The target is fatty acid kinase subunit A-like C-terminal domain-containing protein, from bacteria.

Target sequence: MPTTDTAVIAVAAGEGLVDVFGSLGAANTVHGGQTMNPSTKDILQAVENTPSDNIIILPNNKNIIATAKQVQELTHKNISVVPTKTIPQGVVALLAFDYEADFKANTEIMEKALSSVITIEITRAVRATKINGMKIRRKQPIGLLDGELIAVGDTNLHVINQLLTRLPMEKSEVVTIYHGTDAVAEETEEISSAITGQYSNVQVELIKGGQPHYSYIISIE

Starting binder: VNIEILFIFLRKLLVKLMKKLMRANKKIKISKSDIDFNKEFDSPREEYDYLEKAYDFLISLAKKYGIDVDPELINIIKKKAEEILKILEDEENS

Here is the predicted structure of the unmutated complex.
Amino acid sequence: MPTTDTAVIAVAAGEGLVDVFGSLGAANTVHGGQTMNPSTKDILQAVENTPSDNIIILPNNKNIIATAKQVQELTHKNISVVPTKTIPQGVVALLAFDYEADFKANTEIMEKALSSVITIEITRAVRATKINGMKIRRKQPIGLLDGELIAVGDTNLHVINQLLTRLPMEKSEVVTIYHGTDAVAEETEEISSAITGQYSNVQVELIKGGQPHYSYIISIE
Amino acid sequence: VNIEILFIFLRKLLVKLMKKLMRANKKIKISKSDIDFNKEFDSPREEYDYLEKAYDFLISLAKKYGIDVDPELINIIKKKAEEILKILEDEENS
């Protein structure tokens, strides 16, 4: 009996994020190492180690999309890249995967799911700089909204609040907070409590993502 | 496979189902006394049983008010619940 077996490979750094993708059905994960940016060779190795001829890759980082597409030319396997730019986009794409659908249908289903989530990423500036009129000190908390640097502040919570006030939170249902290696437990709880206190319409979920560099990755759905 | 992660995503899906019902008919009022998604449990089996009852309650409301529920959402909820149940049954049988 012929089958069209499709497998999903996700790019993720952090043991908790790897656990998320694995638990949601990813056949393999590619770790970005210290740079969080896997090489074409790293992705190709994961593809060749995955027992399926039809592979969907979730790059989960805009800087990895082109690298993932290069793998198409280096293997006999059928490769599709769903252009996930963030970890939360990868999560909603994988959750939408339909085991009853074939390779092409799943690529389309997963790509359509990307618009269902807004991503906030909280990290610290690597160097002092000025971006979009914002003066940013080295190590200062900064916030990205769907990959674009939008906010800077004195605390992670202040940056998060700046970003949330720009969003249609009255229509949001679930907020998921993936806390990384740099996150402090008391701050994580403070952030969760502040969100539930200000936006009573949303459910907040906490996941220990263990990701480096990003103290918080926050999905808004 | 981490069962805690599966429970988190099952809860997220049930919250989405609940909110869709409440938006579809404003007469539907669901309070914390009906479903508490922040409730803590002593075991994964207790959590599964609670979330199964929450699902049944939401489906009964959809039927009572004549609301068509997105079949893709229902399918995903069922699949995540089945994955959790399989893990629980495997642990209980070993």
């Amino acid at each position: 009996m012929p089958t069209t077996d499709t497998a999903v490979i996700a790019v993720a750094a952090g043991e908790g994020l790897v656990d998320v993708f694995g638990s949601l059905g990813a056949a393999n994960t590619v770790h970005g190492g210290q740079t969080m940016n896997p090489s074409t060779k790293d992705i190709l190795q994961a593809v060749e180690n995955t027992p399926s001829d039809n592979i969907i890759i979730l790059p989960n980082n805009k800087n990895i999309i082109a690298t993932a597409k290069q793998v198409q030319e280096l293997t006999h396997k059928n490769i599709s890249v769903v252009p996930t730019k963030t970890i939360p986009q990868g999560v909603v794409a994988l959750l939408a995967f339909d085991y009853e659908a074939d390779f092409k249908a799943n690529t389309e289903i997963m790509e359509k799911a990307l618009s269902s989530v807004i991503t906030i990423e909280i990290t610290r500036a690597v160097r002092a700089t000025k971006i979009n009129g914002m003066k940013i000190r080295r190590k200062q908390p900064i916030g990205l909204l769907d990959g674009e640097l939008i906010a800077v502040g004195d605390t992670n919570l202040h940056v998060i609040n700046q970003l949330l006030t720009r969003l249609p939170m009255e229509k949001s249902e679930v907020v998921t907070i993936y806390h990384g290696t740099d996150a402090v437990a008391e701050e994580t709880e403070e952030i969760s409590s502040a969100i539930t206190g200000q936006y009573s319409n949303v459910q907040v979920e906490l996941i220990k993502g263990g990701q480096p560099h990003y103290s918080y990755i926050i999905s808004i759905e | 496979v981490n069962i805690e992660i599966l429970f988190i995503f099952l809860r997220k899906l049930l919250v989405k189902l609940m909110k869709k019902l409440m938006r579809a008919n404003k007469k539907i009022k669901i309070s914390k006394s009906d479903i508490d998604f922040n409730k803590e449990f002593d075991s994964p089996r207790e959590e599964y049983d609670y979330l199964e009852k929450a699902y049944d309650f939401l489906i009964s409301l959809a039927k009572k008010y004549g609301i068509d529920v997105d079949p893709e959402l229902i399918n995903i909820i069922k699949k995540k619940a089945e994955e959790i149940l399989k893990i629980l049954e495997d642990e209980e049988n070993s």

All structures and binding effects described here were computed, and none was measured in a laboratory.

## Round 1: Phe37 and Lys79

The binder took leucine in place of Phe37, a loop residue grazing the target's Gln203, and alanine in place of Lys79, which reached from the third helix to form a salt bridge with the target's Asp98.

The result was a poorer predicted binder, so the starting sequence remained the working design. Leu37 still grazed Gln203, while Ala79 lost touch with the target. The missing bridge or the smaller loop residue could have been responsible.

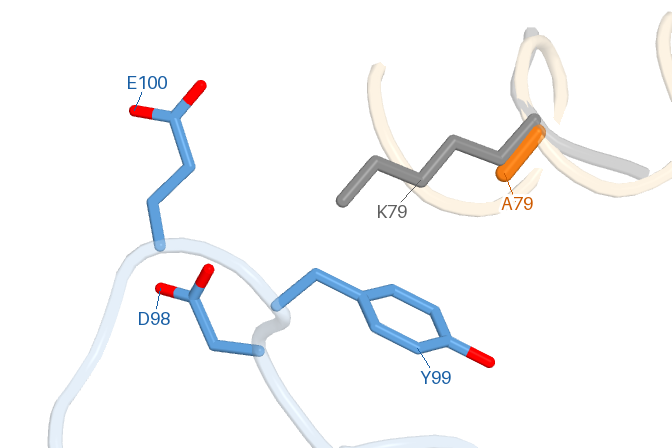
Alanine in place of Lys79 near the target's Asp98 and Tyr99, with the old side chain gray, the new one orange and target residues blue. Dashes in these pictures mark polar contacts in a single prediction; a bond that most other predictions lack is treated as absent in the text.

## Round 2: Ile5 and Leu6

Glutamine went in place of both Ile5 and Leu6 in the binder's first helix. Ile5 had rested against the target's Asp19, Val20 and Ser23, and Leu6 against Ser23.

The modelled interface deteriorated sharply, and the pair was dropped. The binder could no longer be placed reliably, perhaps because polar amides were poor substitutes for a hydrophobic patch lying against a target helix.

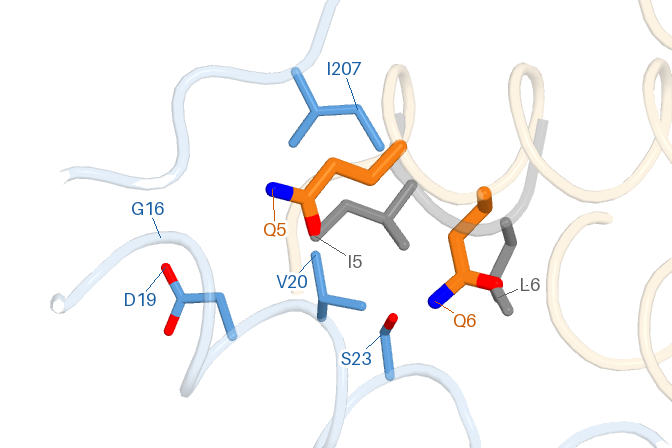
Glutamine in place of Ile5 and Leu6, with the target's Asp19, Val20 and Ser23.

## Round 3: Lys16 and Phe37

Next came arginine in place of the binder's Lys16, which lay against the target's Glu221 in a salt bridge, and tyrosine in place of Phe37, beside Gln203.

By the model, this variant was much less likely to bind, and it was discarded. Arg16 kept the bridge but lost the close packing, and Tyr37 still brushed Gln203. Fit may have mattered as well as charge, though these small differences hardly explained so large a drop.

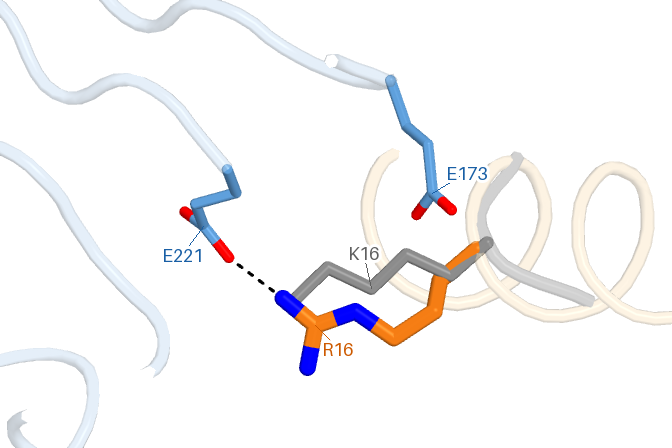
Arginine in place of Lys16, with the target's Glu173 and Glu221.

## Round 4: Lys12 and Glu40

The binder's Lys12 lay across the target's Val174 and Glu205, hydrogen-bonded to Thr176 and paired with Glu221. This round put leucine in place of Lys12 and proline in place of Glu40, a loop residue with no lasting target contact.

The pair was predicted to be harmless but no gain, and the working design stood. Leu12 gave up the polar bonds yet still covered Val174 and Glu205, suggesting that lysine's carbon chain had done much of the work.

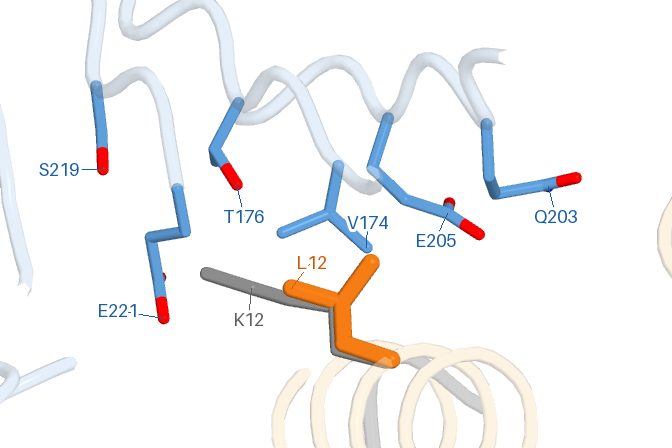
Leucine in place of Lys12, near the target's Val174, Thr176, Glu205 and Glu221.

## Round 5: Ile8 and Ile76

Histidine went in place of the binder's Ile8, which sat on the target's Glu205 and Ile207, and tyrosine in place of Ile76, which met the target's Leu95.

These changes were predicted to be very harmful and were not kept. His8 touched only Ile207, Tyr76 shifted to Ala96, and the binder's Lys12 lost its hydrogen bond to Thr176. Either ring may have fitted badly where a branched hydrophobic side chain had been.

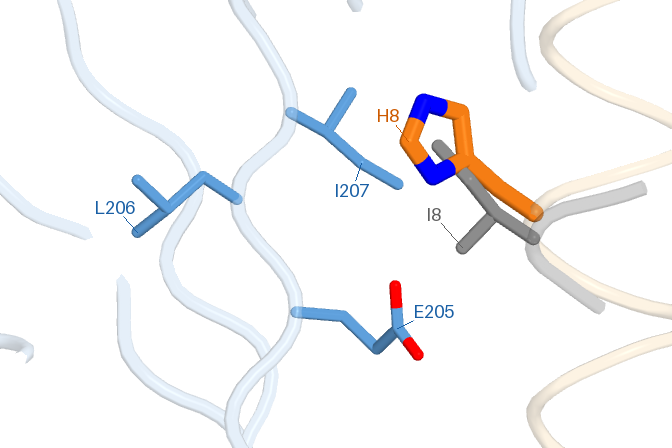
Histidine in place of Ile8, with the target's Glu205, Leu206 and Ile207.

## Round 6: Lys16 and Phe37

The binder received histidine in place of Lys16, the partner of the target's Glu221, and glutamine in place of Phe37, at the edge of the target's Gln203.

It became a far poorer predicted binder, and both changes were set aside. No trustworthy bound arrangement emerged. Short and mostly uncharged, histidine probably could not stand in for lysine, although the loss of Phe37 may also have counted.

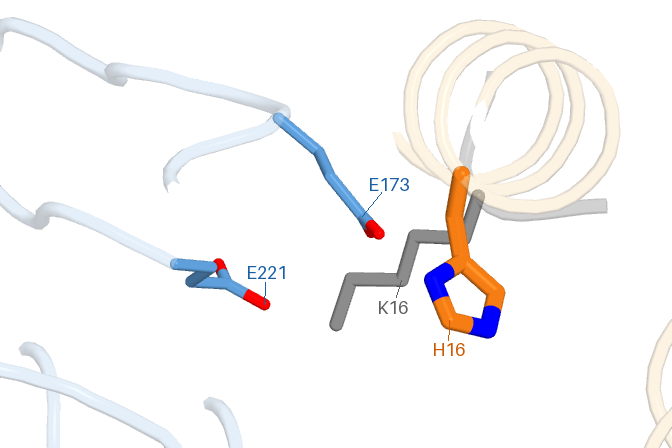
Histidine in place of Lys16, laid onto the earlier design's pose beside the target's Glu173 and Glu221.

## Round 7: Lys12 and Lys79

This round tried tyrosine in place of the binder's Lys12, which touched the target's Val174, Thr176, Glu205 and Glu221, and alanine in place of Lys79, the partner of the target's Asp98.

The variant was about as likely to bind as before, by the model, and was not adopted. Tyr12 lay against Leu95, Val174 and Glu221, hydrogen-bonding to the last, so this position apparently needed no charge. Ala79 again made no contact. Unless tyrosine compensated, the Asp98 bridge was dispensable, which would point to Phe37 in round 1.

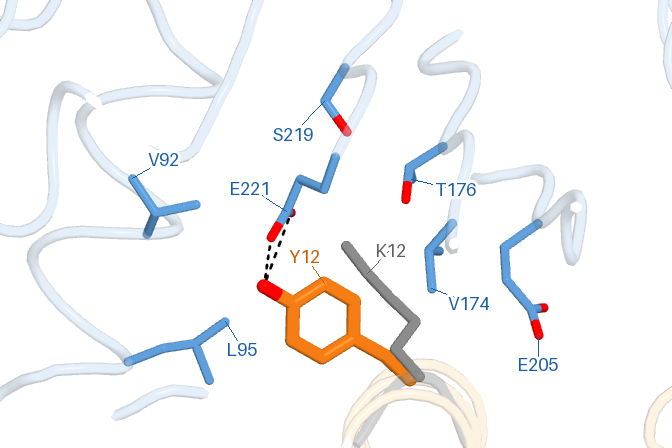
Tyrosine in place of Lys12, among the target's Leu95, Val174, Thr176 and Glu221.

## Round 8: Phe9 and Arg11

Tyrosine went in place of both Phe9 and Arg11 in the binder. Phe9 had nestled among the target's Val20, Leu24, Val91 and Ile207, while Arg11 formed a salt bridge with the target's Glu205.

The modelled interface deteriorated badly, and the working design was retained. The binder settled in a different pose, with Tyr9 against the target's Tyr99 and Tyr11 against Ser23 and Leu24. A hydroxyl in a greasy pocket, the lost bridge, or both could have dislodged it.

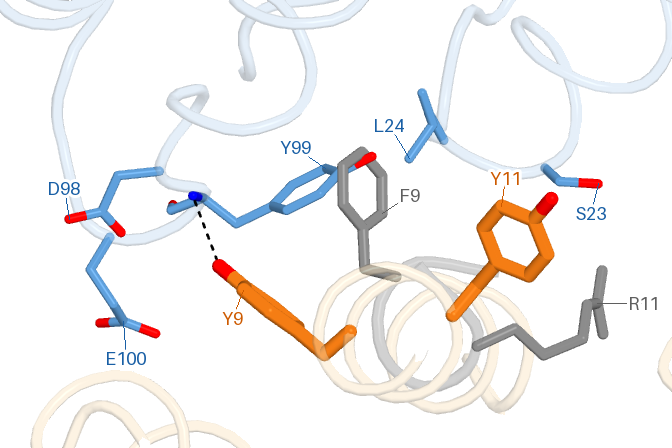
Tyrosine in place of Phe9 and Arg11, with the old binder laid onto the new pose near the target's Ser23, Leu24 and Tyr99.

## Round 9: Asn2 and Lys16

The changes were aspartate in place of the binder's Asn2, which had a backbone hydrogen bond to the target's Ser23, and isoleucine in place of Lys16, opposite the target's Glu221.

Binding was much less likely, by the model, and neither change survived. Asp2 preserved the backbone bond. Ile16 touched Val174 and Glu221 but could form no salt bridge, so packing alone seemed insufficient. Aspartate's charge near the target's Asp19 may have added to the cost.

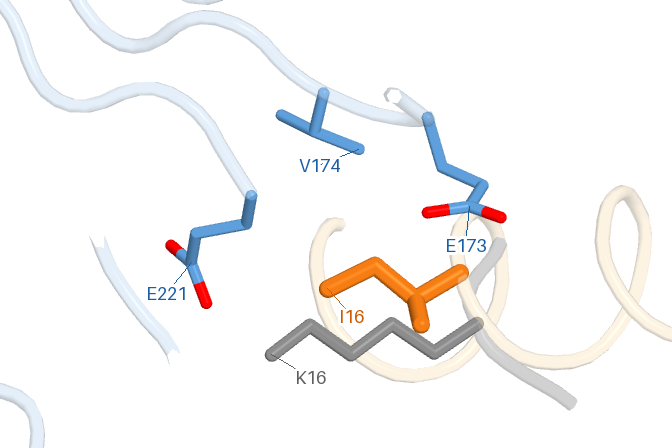
Isoleucine in place of Lys16, with the target's Glu173, Val174 and Glu221.

## Round 10: Leu13 and Phe37

Glycine went in place of the binder's Leu13, which skimmed the target's Leu95, and aspartate in place of Phe37, which skimmed the target's Gln203.

The pair was predicted to be severely harmful and was rejected. Gly13 lost contact, and although Asp37 stayed near Gln203, the binder's neighbouring Asn38 lost its hydrogen bond to that residue. Glycine may have loosened the helix, or removing the aromatic ring may have unsettled the loop.

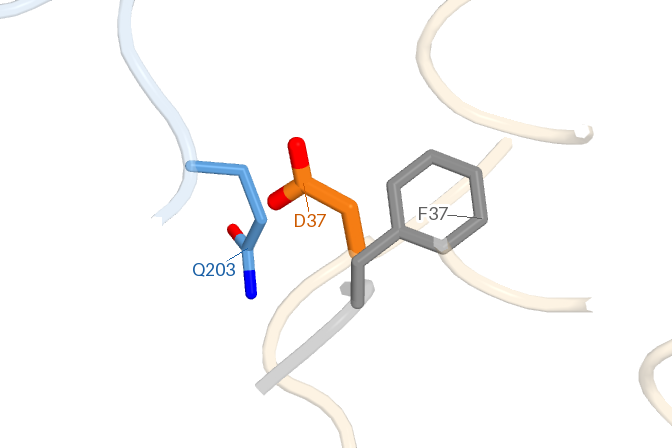
Aspartate in place of Phe37, beside the target's Gln203.

## Round 11: Asn2 and Ile5

The binder took isoleucine in place of Asn2, backbone-bonded to the target's Ser23, and valine in place of Ile5, which covered the target's Asp19, Val20 and Ser23.

A poorer predicted binder resulted, and the working design stayed. Ile2 kept the backbone bond and leaned on Asp19, which the shorter Val5 no longer reached. Position 5 may have needed isoleucine's full length, though the two changes could not be separated.

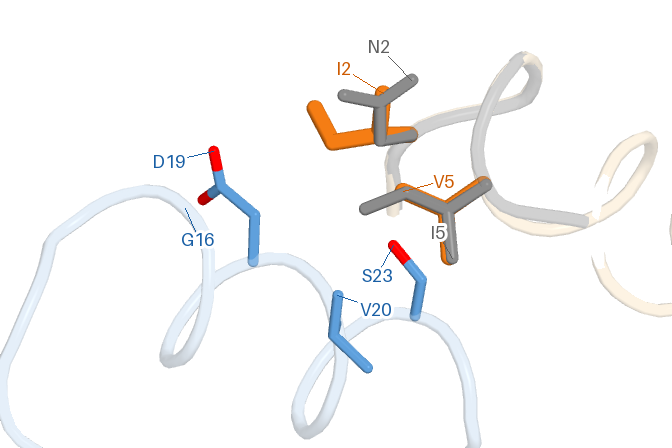
Valine in place of Ile5 and isoleucine in place of Asn2, near the target's Asp19, Val20 and Ser23.

## Round 12: Lys20 and Phe57

Arginine went in place of Lys20 in the binder's first helix, and leucine in place of Phe57 in its second. Neither old residue touched the target consistently.

The modelled interface improved, and this became the working design. Arg20 formed a salt bridge with the target's Glu173, and the binder's Lys16 now lay against that glutamate too. Arginine's longer reach was a plausible cause, but Leu57, still clear of the target, might have helped indirectly.

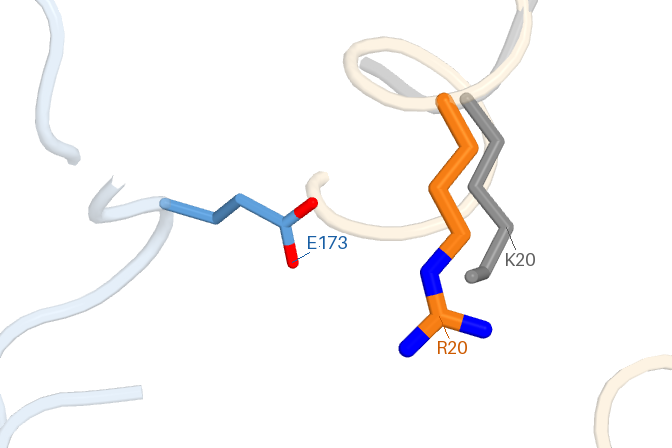
Arginine in place of Lys20, with the target's Glu173.

## Round 13: Lys12 and Leu13

On this new background came leucine in place of the binder's Lys12, which contacted the target's Val174, Thr176, Glu205 and Glu221, and alanine in place of Leu13, which brushed the target's Leu95.

The variant was a better predicted binder, and both changes joined the working design. Leu12 covered Val174 and Glu205, while Ala13 made no lasting contact. The binder's Lys16 gained packing against Val174, and Arg20 against Glu173, hinting at a closer-seated helix. Leu12 had brought no gain alongside Pro40 in round 4, so the benefit may have depended on Ala13 or the new background. Unlike glycine, alanine favors a helix.

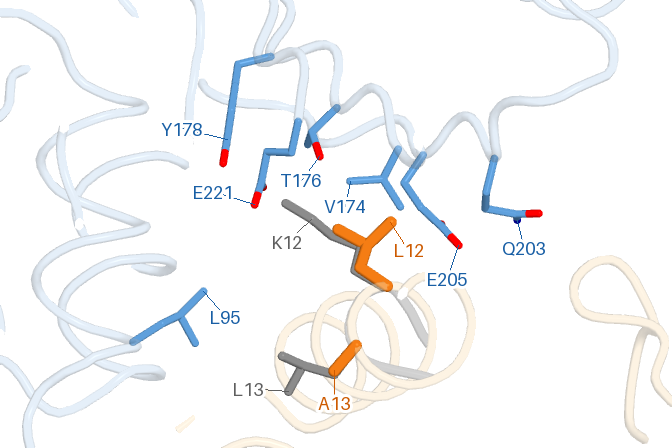
Leucine in place of Lys12 and alanine in place of Leu13, near the target's Leu95, Val174 and Glu205.

## Round 14: Lys64 and Glu89

This round put glutamate in place of Lys64 in the binder's second helix and lysine in place of Glu89 in its third. Neither had a steady partner on the target.

The swap was predicted to be harmless, without benefit, and was not kept. Both new residues stayed clear of the target and the net charge was unchanged, which probably explained the indifference.

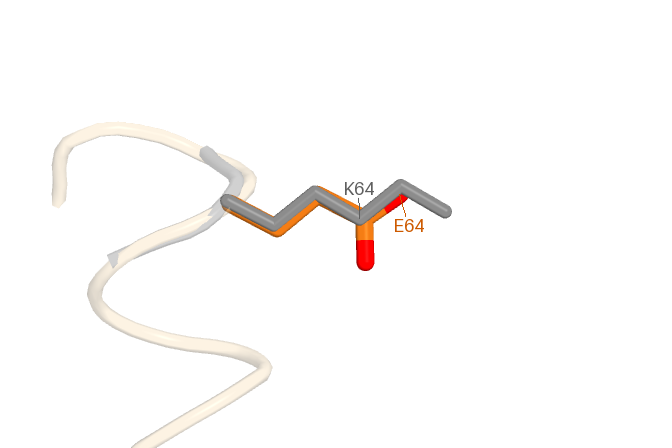
Glutamate in place of Lys64, with no target residue close enough to draw.

## Round 15: Phe9 and Phe37

Serine went in place of the binder's Phe9, now set among the target's Leu24, Val91, Leu95 and Ile207, and tryptophan in place of Phe37, beside the target's Gln203.

By the model, binding became less likely, so both were dropped. Ser9 only brushed Leu24 and Leu95, while the binder's Ile5 shifted from Asp19 toward Leu24 and Ile207. Trp37 made fuller contact with Gln203. The emptied hydrophobic pocket was the likelier cost, though tryptophan's share was unknown.

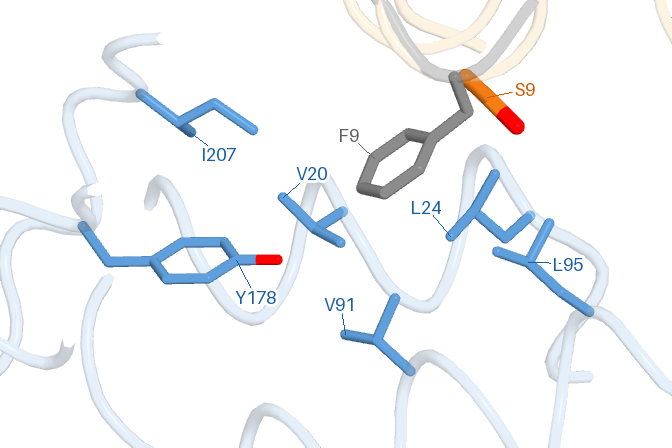
Serine in place of Phe9, among the target's Leu24, Val91, Leu95 and Ile207.

## Round 16: Leu12 and Glu72

The binder received methionine in place of Leu12, which lay on the target's Val174 and Glu205, and isoleucine in place of Glu72, which grazed the target's Ala96.

The modelled interface held steady, as did the working design. Met12 covered the same residues as leucine, and Ile72 had no lasting contact. Position 12 again seemed content with a sizeable side chain offering nonpolar surface.

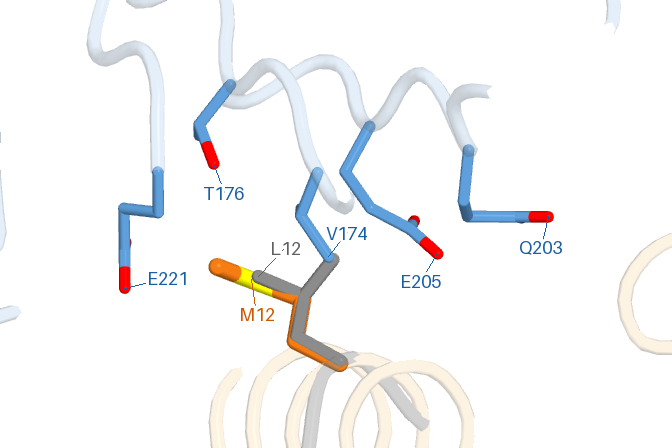
Methionine in place of Leu12, near the target's Val174 and Glu205.

## Round 17: Asn2 and Glu72

Lysine went in place of the binder's Asn2, which now hydrogen-bonded to the target's Asp19 as well as Ser23, and glycine in place of Glu72, near the target's Ala96.

The variant was neither a better nor a poorer predicted binder, and was passed over. Lys2 rested against Asp19, and Gly72 stayed off the target. The bond to Ser23 persisted, as with every substitution at position 2, presumably because it used the backbone.

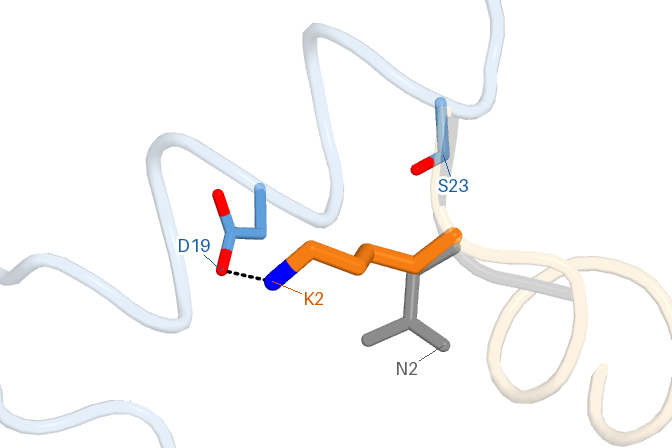
Lysine in place of Asn2, with the target's Asp19 and Ser23.

## Round 18: Lys16 and Lys80

The binder's Lys16 now lay against the target's Glu173, Val174 and Glu221, retaining its salt bridge, and Lys80 touched the target's Leu24. The changes were aspartate in place of Lys16 and leucine in place of Lys80.

Together they were predicted to be highly harmful and were abandoned. No reliable pose was found. Aspartate would have faced the target's glutamates with a like charge, making repulsion a likely cause, though Leu80 was never tested alone.

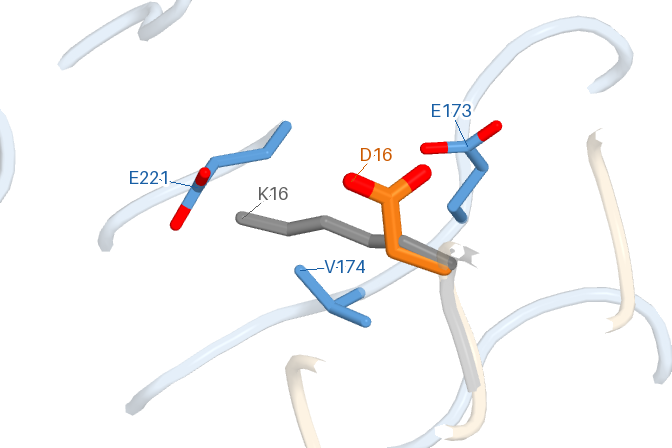
Aspartate in place of Lys16, laid onto the earlier design's pose near the target's Glu173, Val174 and Glu221.

## What the predictions favor

The best design was the one from round 13, carrying Leu12, Ala13, Arg20 and Leu57. It was a better predicted binder than the start, with a confidently modelled interface.

Final binder: VNIEILFIFLRLALVKLMKRLMRANKKIKISKSDIDFNKEFDSPREEYDYLEKAYDLLISLAKKYGIDVDPELINIIKKKAEEILKILEDEENS

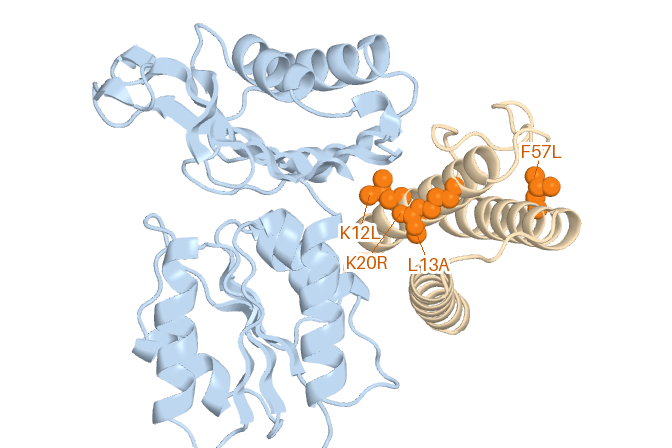
The final complex, with the target pale blue, the binder pale orange and side chains that differ from the start as orange spheres.

The binder's first helix carried most of the interface. Changes always came in pairs, so preferences at single positions remain inferences. Toward the helix's start, the predictions favor hydrophobic side chains: Ile5 against the target's Val20 and Ser23, Ile8 against Ile207, and Phe9 among Leu24, Val91, Leu95 and Ile207. Arg11 paired with the target's Glu205 alongside them. Position 12 accepted lysine, leucine, methionine or tyrosine over the target's Val174, and the best design combined leucine there with a small alanine at 13.

Further along, the predictions favor long, positive side chains facing the target's acidic patch: Lys16 for Glu221, and Lys19, Arg20 and Arg23 around Glu173. Every variant that replaced Lys16 was a far poorer predicted binder, even with arginine. Outside this helix, the binder's Asn38 bonded to the target's Gln203, and Ile76 met Leu95.

The predictions argue against polar or smaller residues in the hydrophobic patch, glycine at 13 and negative charge at 16. They also argue for keeping Phe37, since every variant without it fared worse despite its faint target contact. Positions 64, 72 and 89 looked tolerant but offered no predicted gain.